A glutamate on one of the target's helices stands at the edge of a hydrophobic patch formed by methionine, leucine and isoleucine, with strands and an aspartate-rich loop nearby. The target is a DUF6894 domain-containing protein from Methylobacterium, possibly one domain of it, and the binder is a nanobody. All structures and binding effects here are computed predictions, not measurements.

Target sequence: MTRYFFNVYDGVSPIDTDGTELSDGQQARREAIRMAGLILMNEGDRLQAGRGWRLEVTDDTGLVLFQLDVQFTEMPGIVTLASDRARAASPRR

Starting nanobody: EVQLVESGGGLVQPGGSLRLSCTASGMFTGYSLYGWYRQAPGNQRELAATIGMFGFTEYADSVKGRFTISRDKNTVYLQMNSLKPEDTAVYYCHLYQYPPGAGAYDYWGQGTQVTVSS

Backbone model:
Amino acid sequence: MTRYFFNVYDGVSPIDTDGTELSDGQQARREAIRMAGLILMNEGDRLQAGRGWRLEVTDDTGLVLFQLDVQFTEMPGIVTLASDRARAASPRR
Amino acid sequence: EVQLVESGGGLVQPGGSLRLSCTASGMFTGYSLYGWYRQAPGNQRELAATIGMFGFTEYADSVKGRFTISRDKNTVYLQMNSLKPEDTAVYYCHLYQYPPGAGAYDYWGQGTQVTVSS
């Protein structure tokens, strides 16, 4: 078991001071992916207006082991069809 | 087993303020989403505010600008300012918890009464 720290990075550096005990780096990668999905599901407005974010995973020494980068990019001239519907259709629950 | 203990409700005059607190015990690690819901007599329980594990907040339109949700570790707060009679309700603390390798679990507090009357 190793303690891993999950930090969301969006221009400010909040620090996970609690950490999560996981069996190994493979479990840490799966948990990072799952957390990113939960952030999208429950905190989805983070992506509005072209804002991206990064989930960094560190060990207990602060070494960054890997990161996930999440980006929403609106493409000019093509995107008017449903962008407002997609925003309105992101219920939490 | 997770337990949520709420406090801070009471009687207040219109325009007044209250601060609700909710402390969670027995939590597992993993992603957590905290919320305050409210239920007035004869109505369905409705969302007032949520705060995610990483600090993102959402509010019902009826409370925006007046209510502020915040969190310090396993305690979540709801600061309620400029209270109106229509804010009268039982306020419930809520926790969604997503332990690693498990499904979602949701937990509710016992509720705390907020009464705003002239």

Both chains are numbered sequentially, without an antibody numbering scheme. At the start, the nanobody's CDR1 loop lies against target L38 and N42 and hydrogen-bonds to the glutamate, E43. CDR2 reaches from target F6 and V8 to R46, and CDR3 meets target E31 and R34. Each round makes substitutions in the baseline, the best design so far.

Round 1 changes Y to N at position 98 in CDR3, where the tyrosine rests against target L38 and its backbone hydrogen-bonds to target R34. Predicted affinity is reduced, and the variant has no reliable docking position. A short, polar asparagine probably cannot cover the leucine as a ring does.

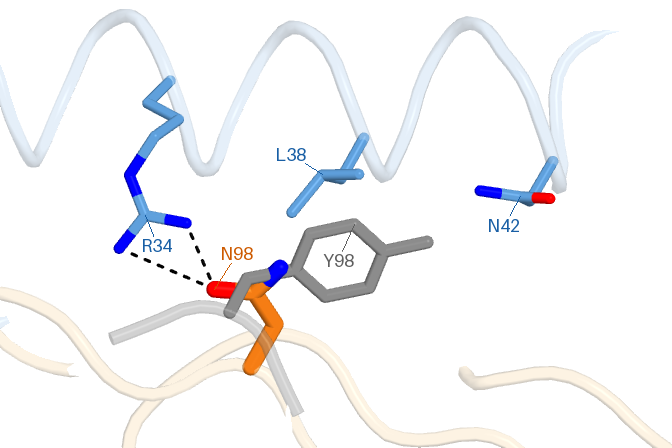
Y to N at position 98 beside target R34, L38 and N42, with the old side chain gray, the new one orange and target residues blue. The close-ups each come from a single predicted structure, whose polar contacts are dashed; a bond that most other predictions lack is treated as absent in the text.

Round 2 makes three substitutions: G to S at position 30, E to Q at position 58 and G to A at position 101. The glycines graze target M35 and E31, respectively, while the glutamate sits near the like charge of target D45. The modelled complex seems more loosely bound, with an uncertain arrangement. Removing a repulsion should help, so the cost may lie in adding side chains where glycines approach the target.

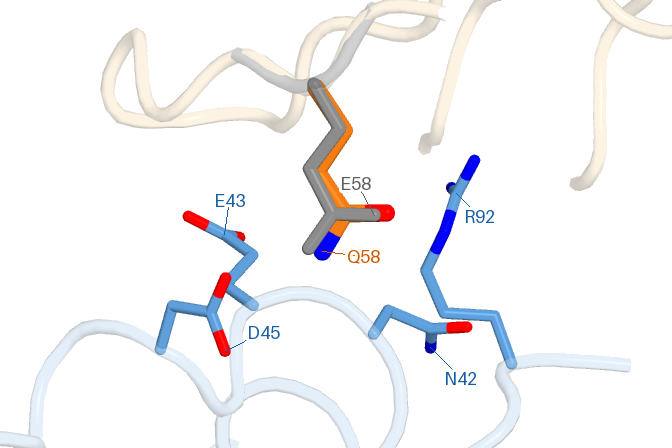
E to Q at position 58, laid onto the earlier pose, near target N42, E43 and D45.

Round 3 changes T to S at position 29 in CDR1 and F to M at position 54 in CDR2. The threonine only brushes target G19 and T20; the phenylalanine lies against target F6, V8 and I39. The binder's predicted hold tightens greatly, and the pair enters the baseline. The nanobody shifts, with S29 hydrogen-bonding to target D16 and the backbone of G19. Binder M54 reaches target D10, I39, E43, L47 and W53, and its backbone bonds to E43 and R46. A flexible methionine may fit where a rigid ring cannot, though either substitution could drive the gain.

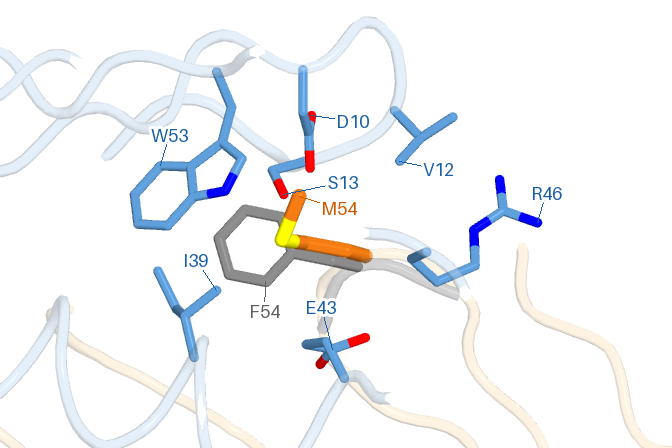
F to M at position 54, with the old binder laid onto the new pose, among target D10, I39, E43, R46 and W53.

Round 4 changes M to L at position 53, G to E at position 55 and G to R at position 101. The methionine touches target V8, S13 and M35. The backbones at 53 and 55 bond to target E43, and that at 101 to target E31. Predicted affinity falls sharply, and no dependable pose emerges. One plausible cause is the new carboxylate at 55, placed where the target's own carboxylate meets the loop.

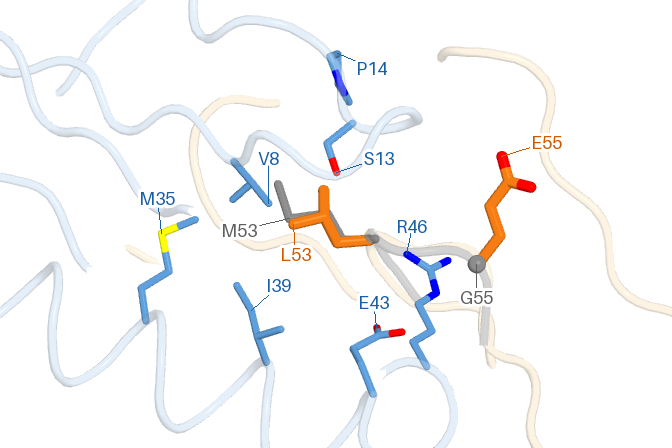
M to L at position 53 and G to E at position 55, near target V8, S13, M35 and E43.

Round 5 alters CDR1 with S to P at position 29 and Y to N at position 31. The serine bonds to target D16 and G19, while the tyrosine spans target L38, I39, N42 and E43 and hydrogen-bonds to the last. The complex seems far more loosely bound in the prediction, which cannot place the binder with confidence. Proline offers no hydrogen-bond donor, and asparagine lacks the ring's broad surface, so both may contribute.

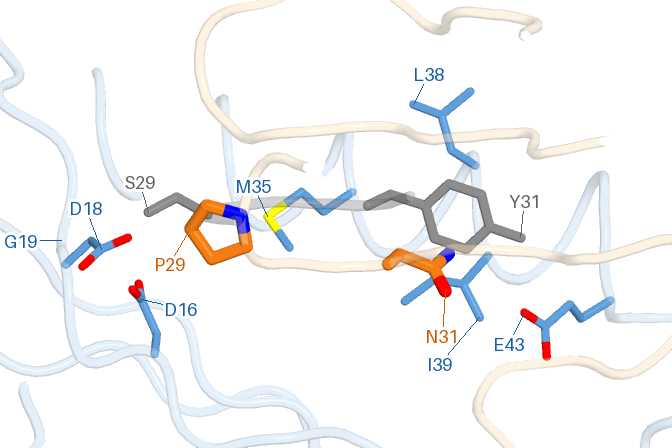
Y to N at position 31 and S to P at position 29, near target D16, G19, L38, I39 and E43.

Round 6 changes F to S at position 56 in CDR2. The ring lies along target E43, G44, D45 and R46, and its backbone bonds to E43. The computed hold tightens, and the serine is carried forward. It keeps the backbone bond and adds a side-chain bond to E43; elsewhere, binder Y98 gains a bond to target E31. This charged stretch apparently suits a small hydroxyl group better than a large hydrophobic ring.

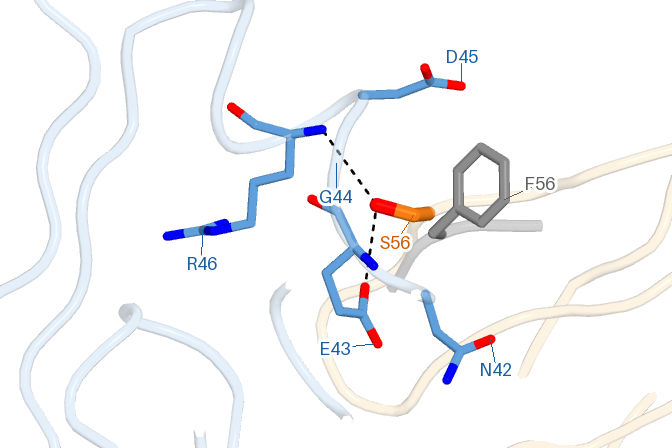
F to S at position 56 beside target E43, G44, D45 and R46.

Round 7 combines G to A at position 52, E to K at position 58 and Y to F at position 98. The glycine skims target E43, the glutamate has no lasting contact, and the tyrosine bonds to target E31 while lying against R34, M35 and L38. Predicted affinity is greatly reduced. Binder A52 presses against E43, K58 finds no partner, and F98 keeps the packing without the hydrogen bond. Binder Y31 also loses its packing against target N42 and E43. Crowding at the glutamate and loss of the hydroxyl are both possible causes.

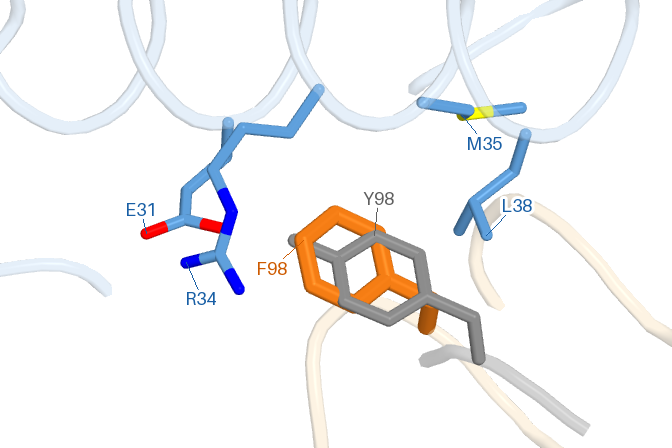
Y to F at position 98 against target E31, R34, M35 and L38.

Round 8 changes Y to F at position 31, M to K at position 53 and P to V at position 100. The tyrosine bonds to target E43, the methionine touches target V8, and the proline meets target F6 and E31. The modelled complex seems more loosely bound. Binder F31 keeps the ring contacts, K53 adds target M35, and V100 adds target T20 and L22. However, E43 loses its bonds to the side chains at 31 and 56, and binder Y98 loses its bond to target E31. The extra packing probably fails to repay these losses.

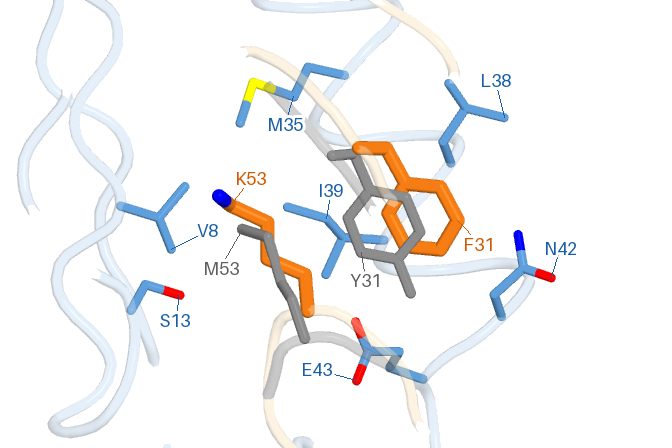
Y to F at position 31 and M to K at position 53, near target V8, M35, L38 and E43.

Round 9 changes G to W at position 30, L to R at position 33 and M to W at position 54. The first two lightly touch target M35 and N42, respectively; the methionine sits among target D10, I39, E43, R46 and W53. The predicted hold loosens greatly, leaving no trustworthy pose. All three replacements are larger, so crowding is likely, but its source cannot be isolated.

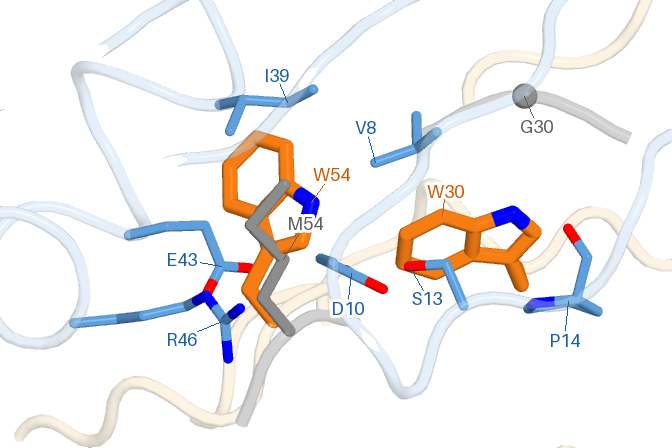
M to W at position 54 and G to W at position 30, laid onto the earlier pose, with target D10, I39, E43 and R46.

Round 10 changes F to R at position 28, which grazes target D18, and M to Q at position 53, which touches target V8. Predicted affinity is essentially unchanged, and the baseline stands. Binder R28 makes no steady contact, while Q53 trades V8 for a hydrogen bond to target S13 and keeps its backbone bond to E43. The polar gain may simply offset the lost hydrophobic contact.

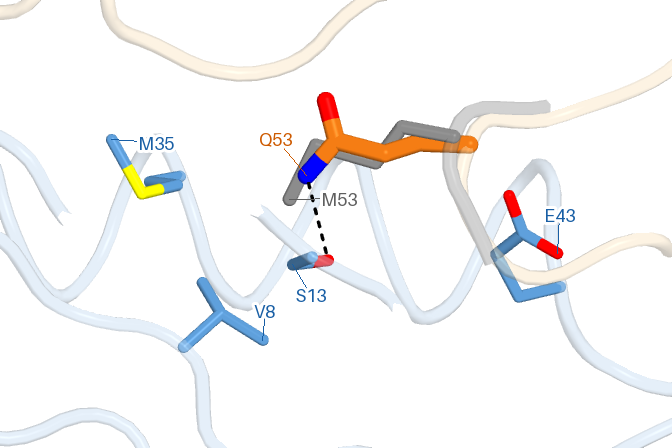
M to Q at position 53 near target V8, S13, M35 and E43.

Round 11 repeats G to A at position 52, beside target E43, and E to K at the unengaged position 58, this time retaining binder Y98. The modelled complex seems more loosely bound. Again A52 presses against E43 and K58 contacts nothing consistently, which makes the added methyl group the likelier problem. The decline is milder than in round 7, suggesting that removing the tyrosine hydroxyl adds a cost in that combination.

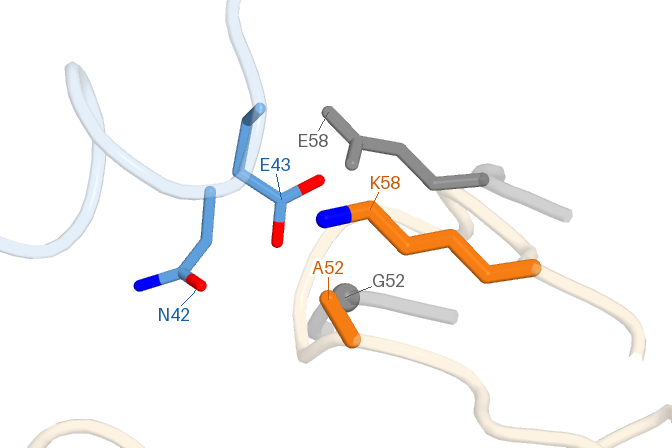
G to A at position 52 and E to K at position 58, with target N42 and E43.

Round 12 changes S to F at position 32, Y to F at position 98 and A to V at position 104. Of the old residues, only the tyrosine engages the target steadily, through E31, R34, M35 and L38. The predicted hold tightens, and all three join the baseline. Binder F32 settles against target P14, F98 retains only L38, and V104 stays clear. Binder M53 also regains target S13 and M35. Aromatic rings pair well with proline, so F32 is a plausible source of the gain, although it is not tested alone.

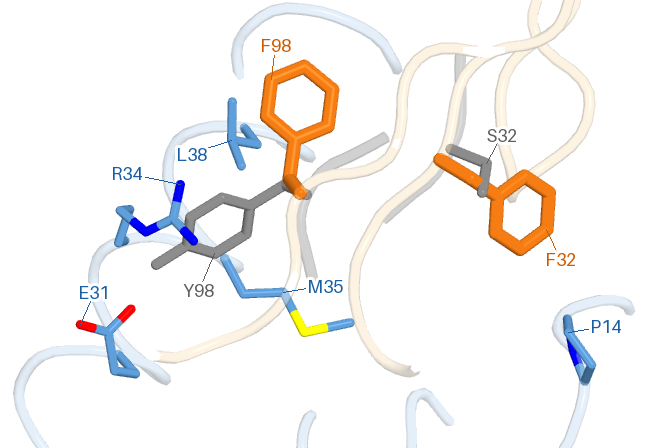
Y to F at position 98 and S to F at position 32, with target P14, E31, R34 and L38.

Round 13 changes S to T at position 29, P to L at position 99 and P to Y at position 100. The serine bonds to target D16 and G19, the backbone at 99 bonds to target R34, and P100 touches target F6, T20 and E31. Computed affinity is about the same, so nothing is adopted. Binder T29 and L99 give up those bonds, while Y100 extends to target M35 and binder L33 meets target N42 more fully. New packing may balance the lost hydrogen bonds.

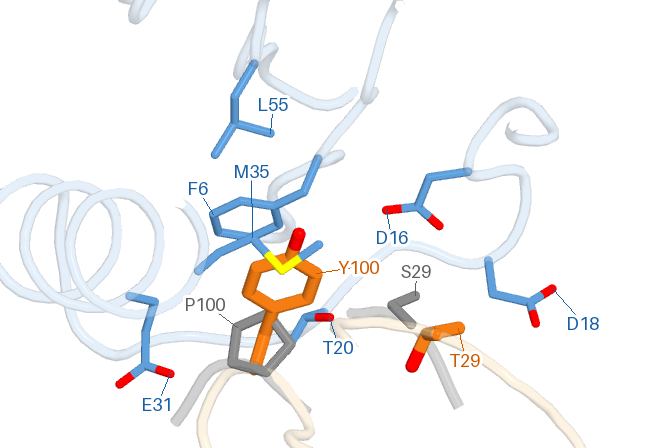
P to Y at position 100 and S to T at position 29, near target F6, D16, T20, E31 and M35.

Round 14 changes only G to S at position 52, where the glycine skims target E43. The predicted complex seems more loosely bound. The serine does hydrogen-bond to E43, but the backbones of binder M53, M54 and S56 all lose their bonds to it. Together with the alanine variants, this suggests that the loop needs the space left by glycine to cradle the carboxylate.

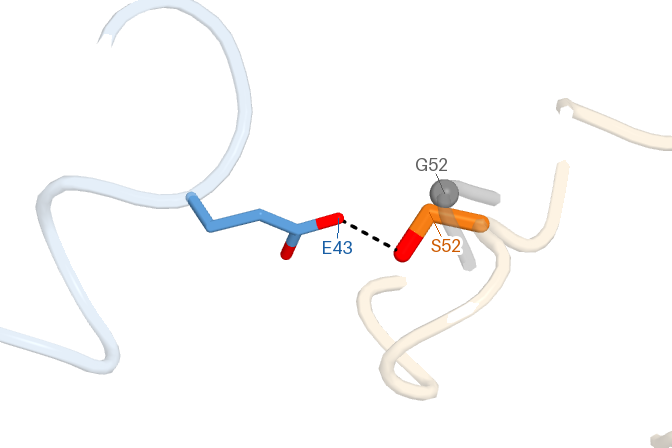
G to S at position 52 beside target E43.

Round 15 changes G to R at position 30, S to D at position 56 and G to A at position 103. The glycines brush target M35 and R34, respectively, and the serine bonds to target E43 and D45. The computed hold loosens greatly, and the binder's placement becomes uncertain. An aspartate would be expected to repel both acidic neighbours, and arginine may not fit at 30.

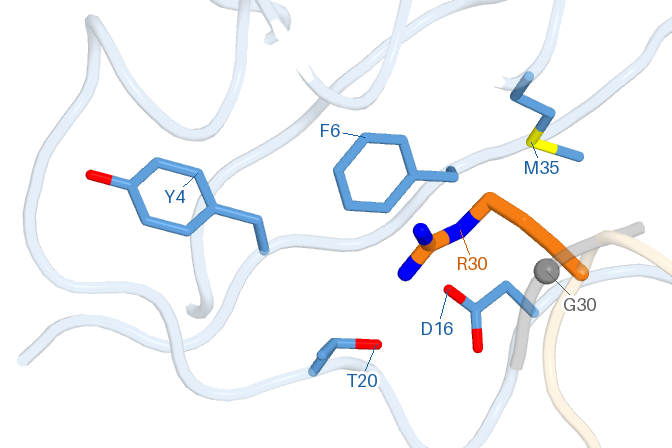
G to R at position 30, laid onto the earlier pose, near target F6, D16, T20 and M35.

Round 16 changes M to Q at position 53, which touches target V8, S13 and M35, and Y to W at position 96, which has no regular contact. Predicted affinity is reduced. Binder Q53 bonds to S13 but leaves V8 and M35, and W96 remains unengaged. Since glutamine is tolerated in round 10, either the tryptophan is costly or the methionine matters more in this baseline.

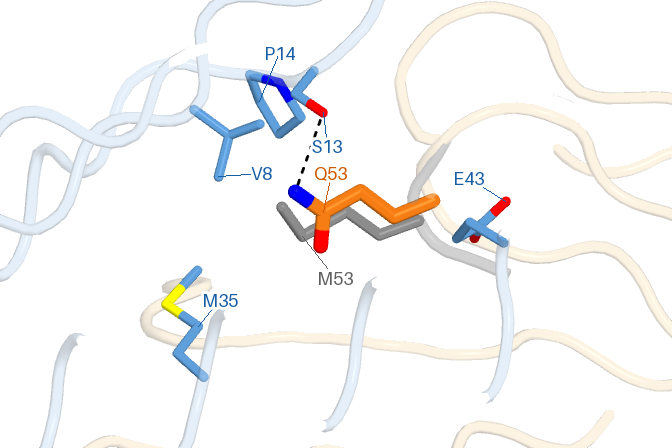
M to Q at position 53 with target V8, S13, P14 and M35.

Round 17 pairs M to Q at position 53 with M to R at position 54 and P to R at position 99. The first methionine again starts against target V8, S13 and M35, the second meets target D10, I39, E43 and W53, and the proline's backbone bonds to target R34. The modelled complex seems about as tightly bound, and the baseline stays. Binder R54 preserves the packing, forms a salt bridge with target D10 and bonds to the backbone of target R51. Binder Q53 bonds to S13, while R99 only grazes target E31. Losses elsewhere, including the side-chain bond from binder S56 to E43, may cancel the gains.

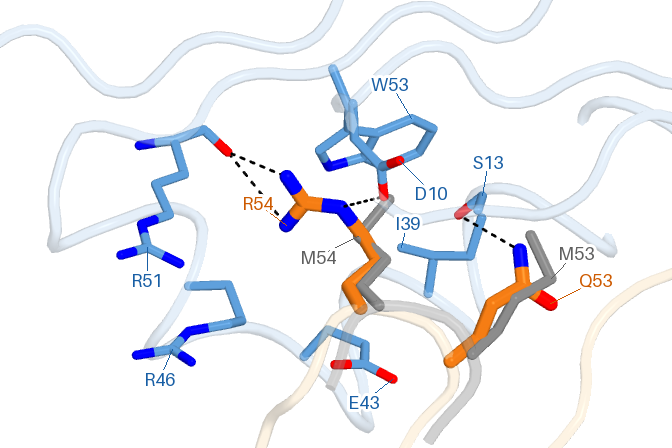
M to R at position 54 and M to Q at position 53, near target D10, S13, E43, R51 and W53.

Round 18 changes F to R at position 28, L to V at position 33 and P to R at position 99. The phenylalanine has no steady partner, the leucine lightly touches target N42, and the proline's backbone bonds to target R34. The predicted hold tightens, and all three are kept. Binder V33 sits against N42, and S29 gains bonds to target T17 and D18. Binder R28 and R99 only brush target D18 and E31, respectively. The shorter valine may seat CDR1 better, and the arginines may complement the acidic surface, but their shares are unresolved.

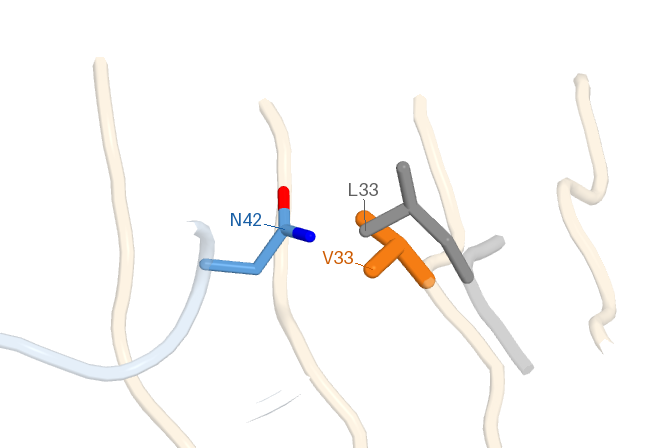
L to V at position 33 beside target N42.

This design, carrying the substitutions of rounds 3, 6, 12 and 18, is the best overall. It is predicted to bind far better than the start, with a confidently modelled interface.

Final nanobody: EVQLVESGGGLVQPGGSLRLSCTASGMRSGYFVYGWYRQAPGNQRELAATIGMMGSTEYADSVKGRFTISRDKNTVYLQMNSLKPEDTAVYYCHLYQFRPGAGVYDYWGQGTQVTVSS

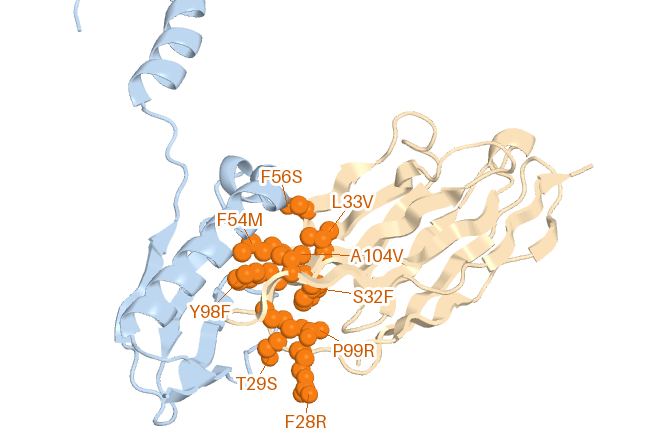
The final complex, with the target pale blue, the binder pale orange and side chains that differ from the start as orange spheres.

The predictions favor a binder that surrounds target E43 with hydrogen-bond donors: the CDR2 backbone at 53, 54 and 56, a serine side chain at 56 and a tyrosine at 31, with glycine at 52 leaving room. Around this center, they favor aromatic rings at binder 31 and 98 over target M35 and L38, and another at 32 against target P14. Long, flexible side chains suit binder 53 and 54, with methionine retained at both to reach target V8, I39 and W53. At the edges, binder S29 serves the acidic D16 to D18 loop, V33 meets target N42, and P100 and G101 engage target E31.

The predictions disfavor a side chain at 52, a phenylalanine at 56 and an asparagine in place of the ring at 98. With less certainty, because these changes come in combinations, they also argue against acidic residues at 55 or 56, losing the tyrosine at 31 and replacing the glycines at 30 and 101. A new hydrogen bond appears to help this interface only when it leaves the network around E43 intact.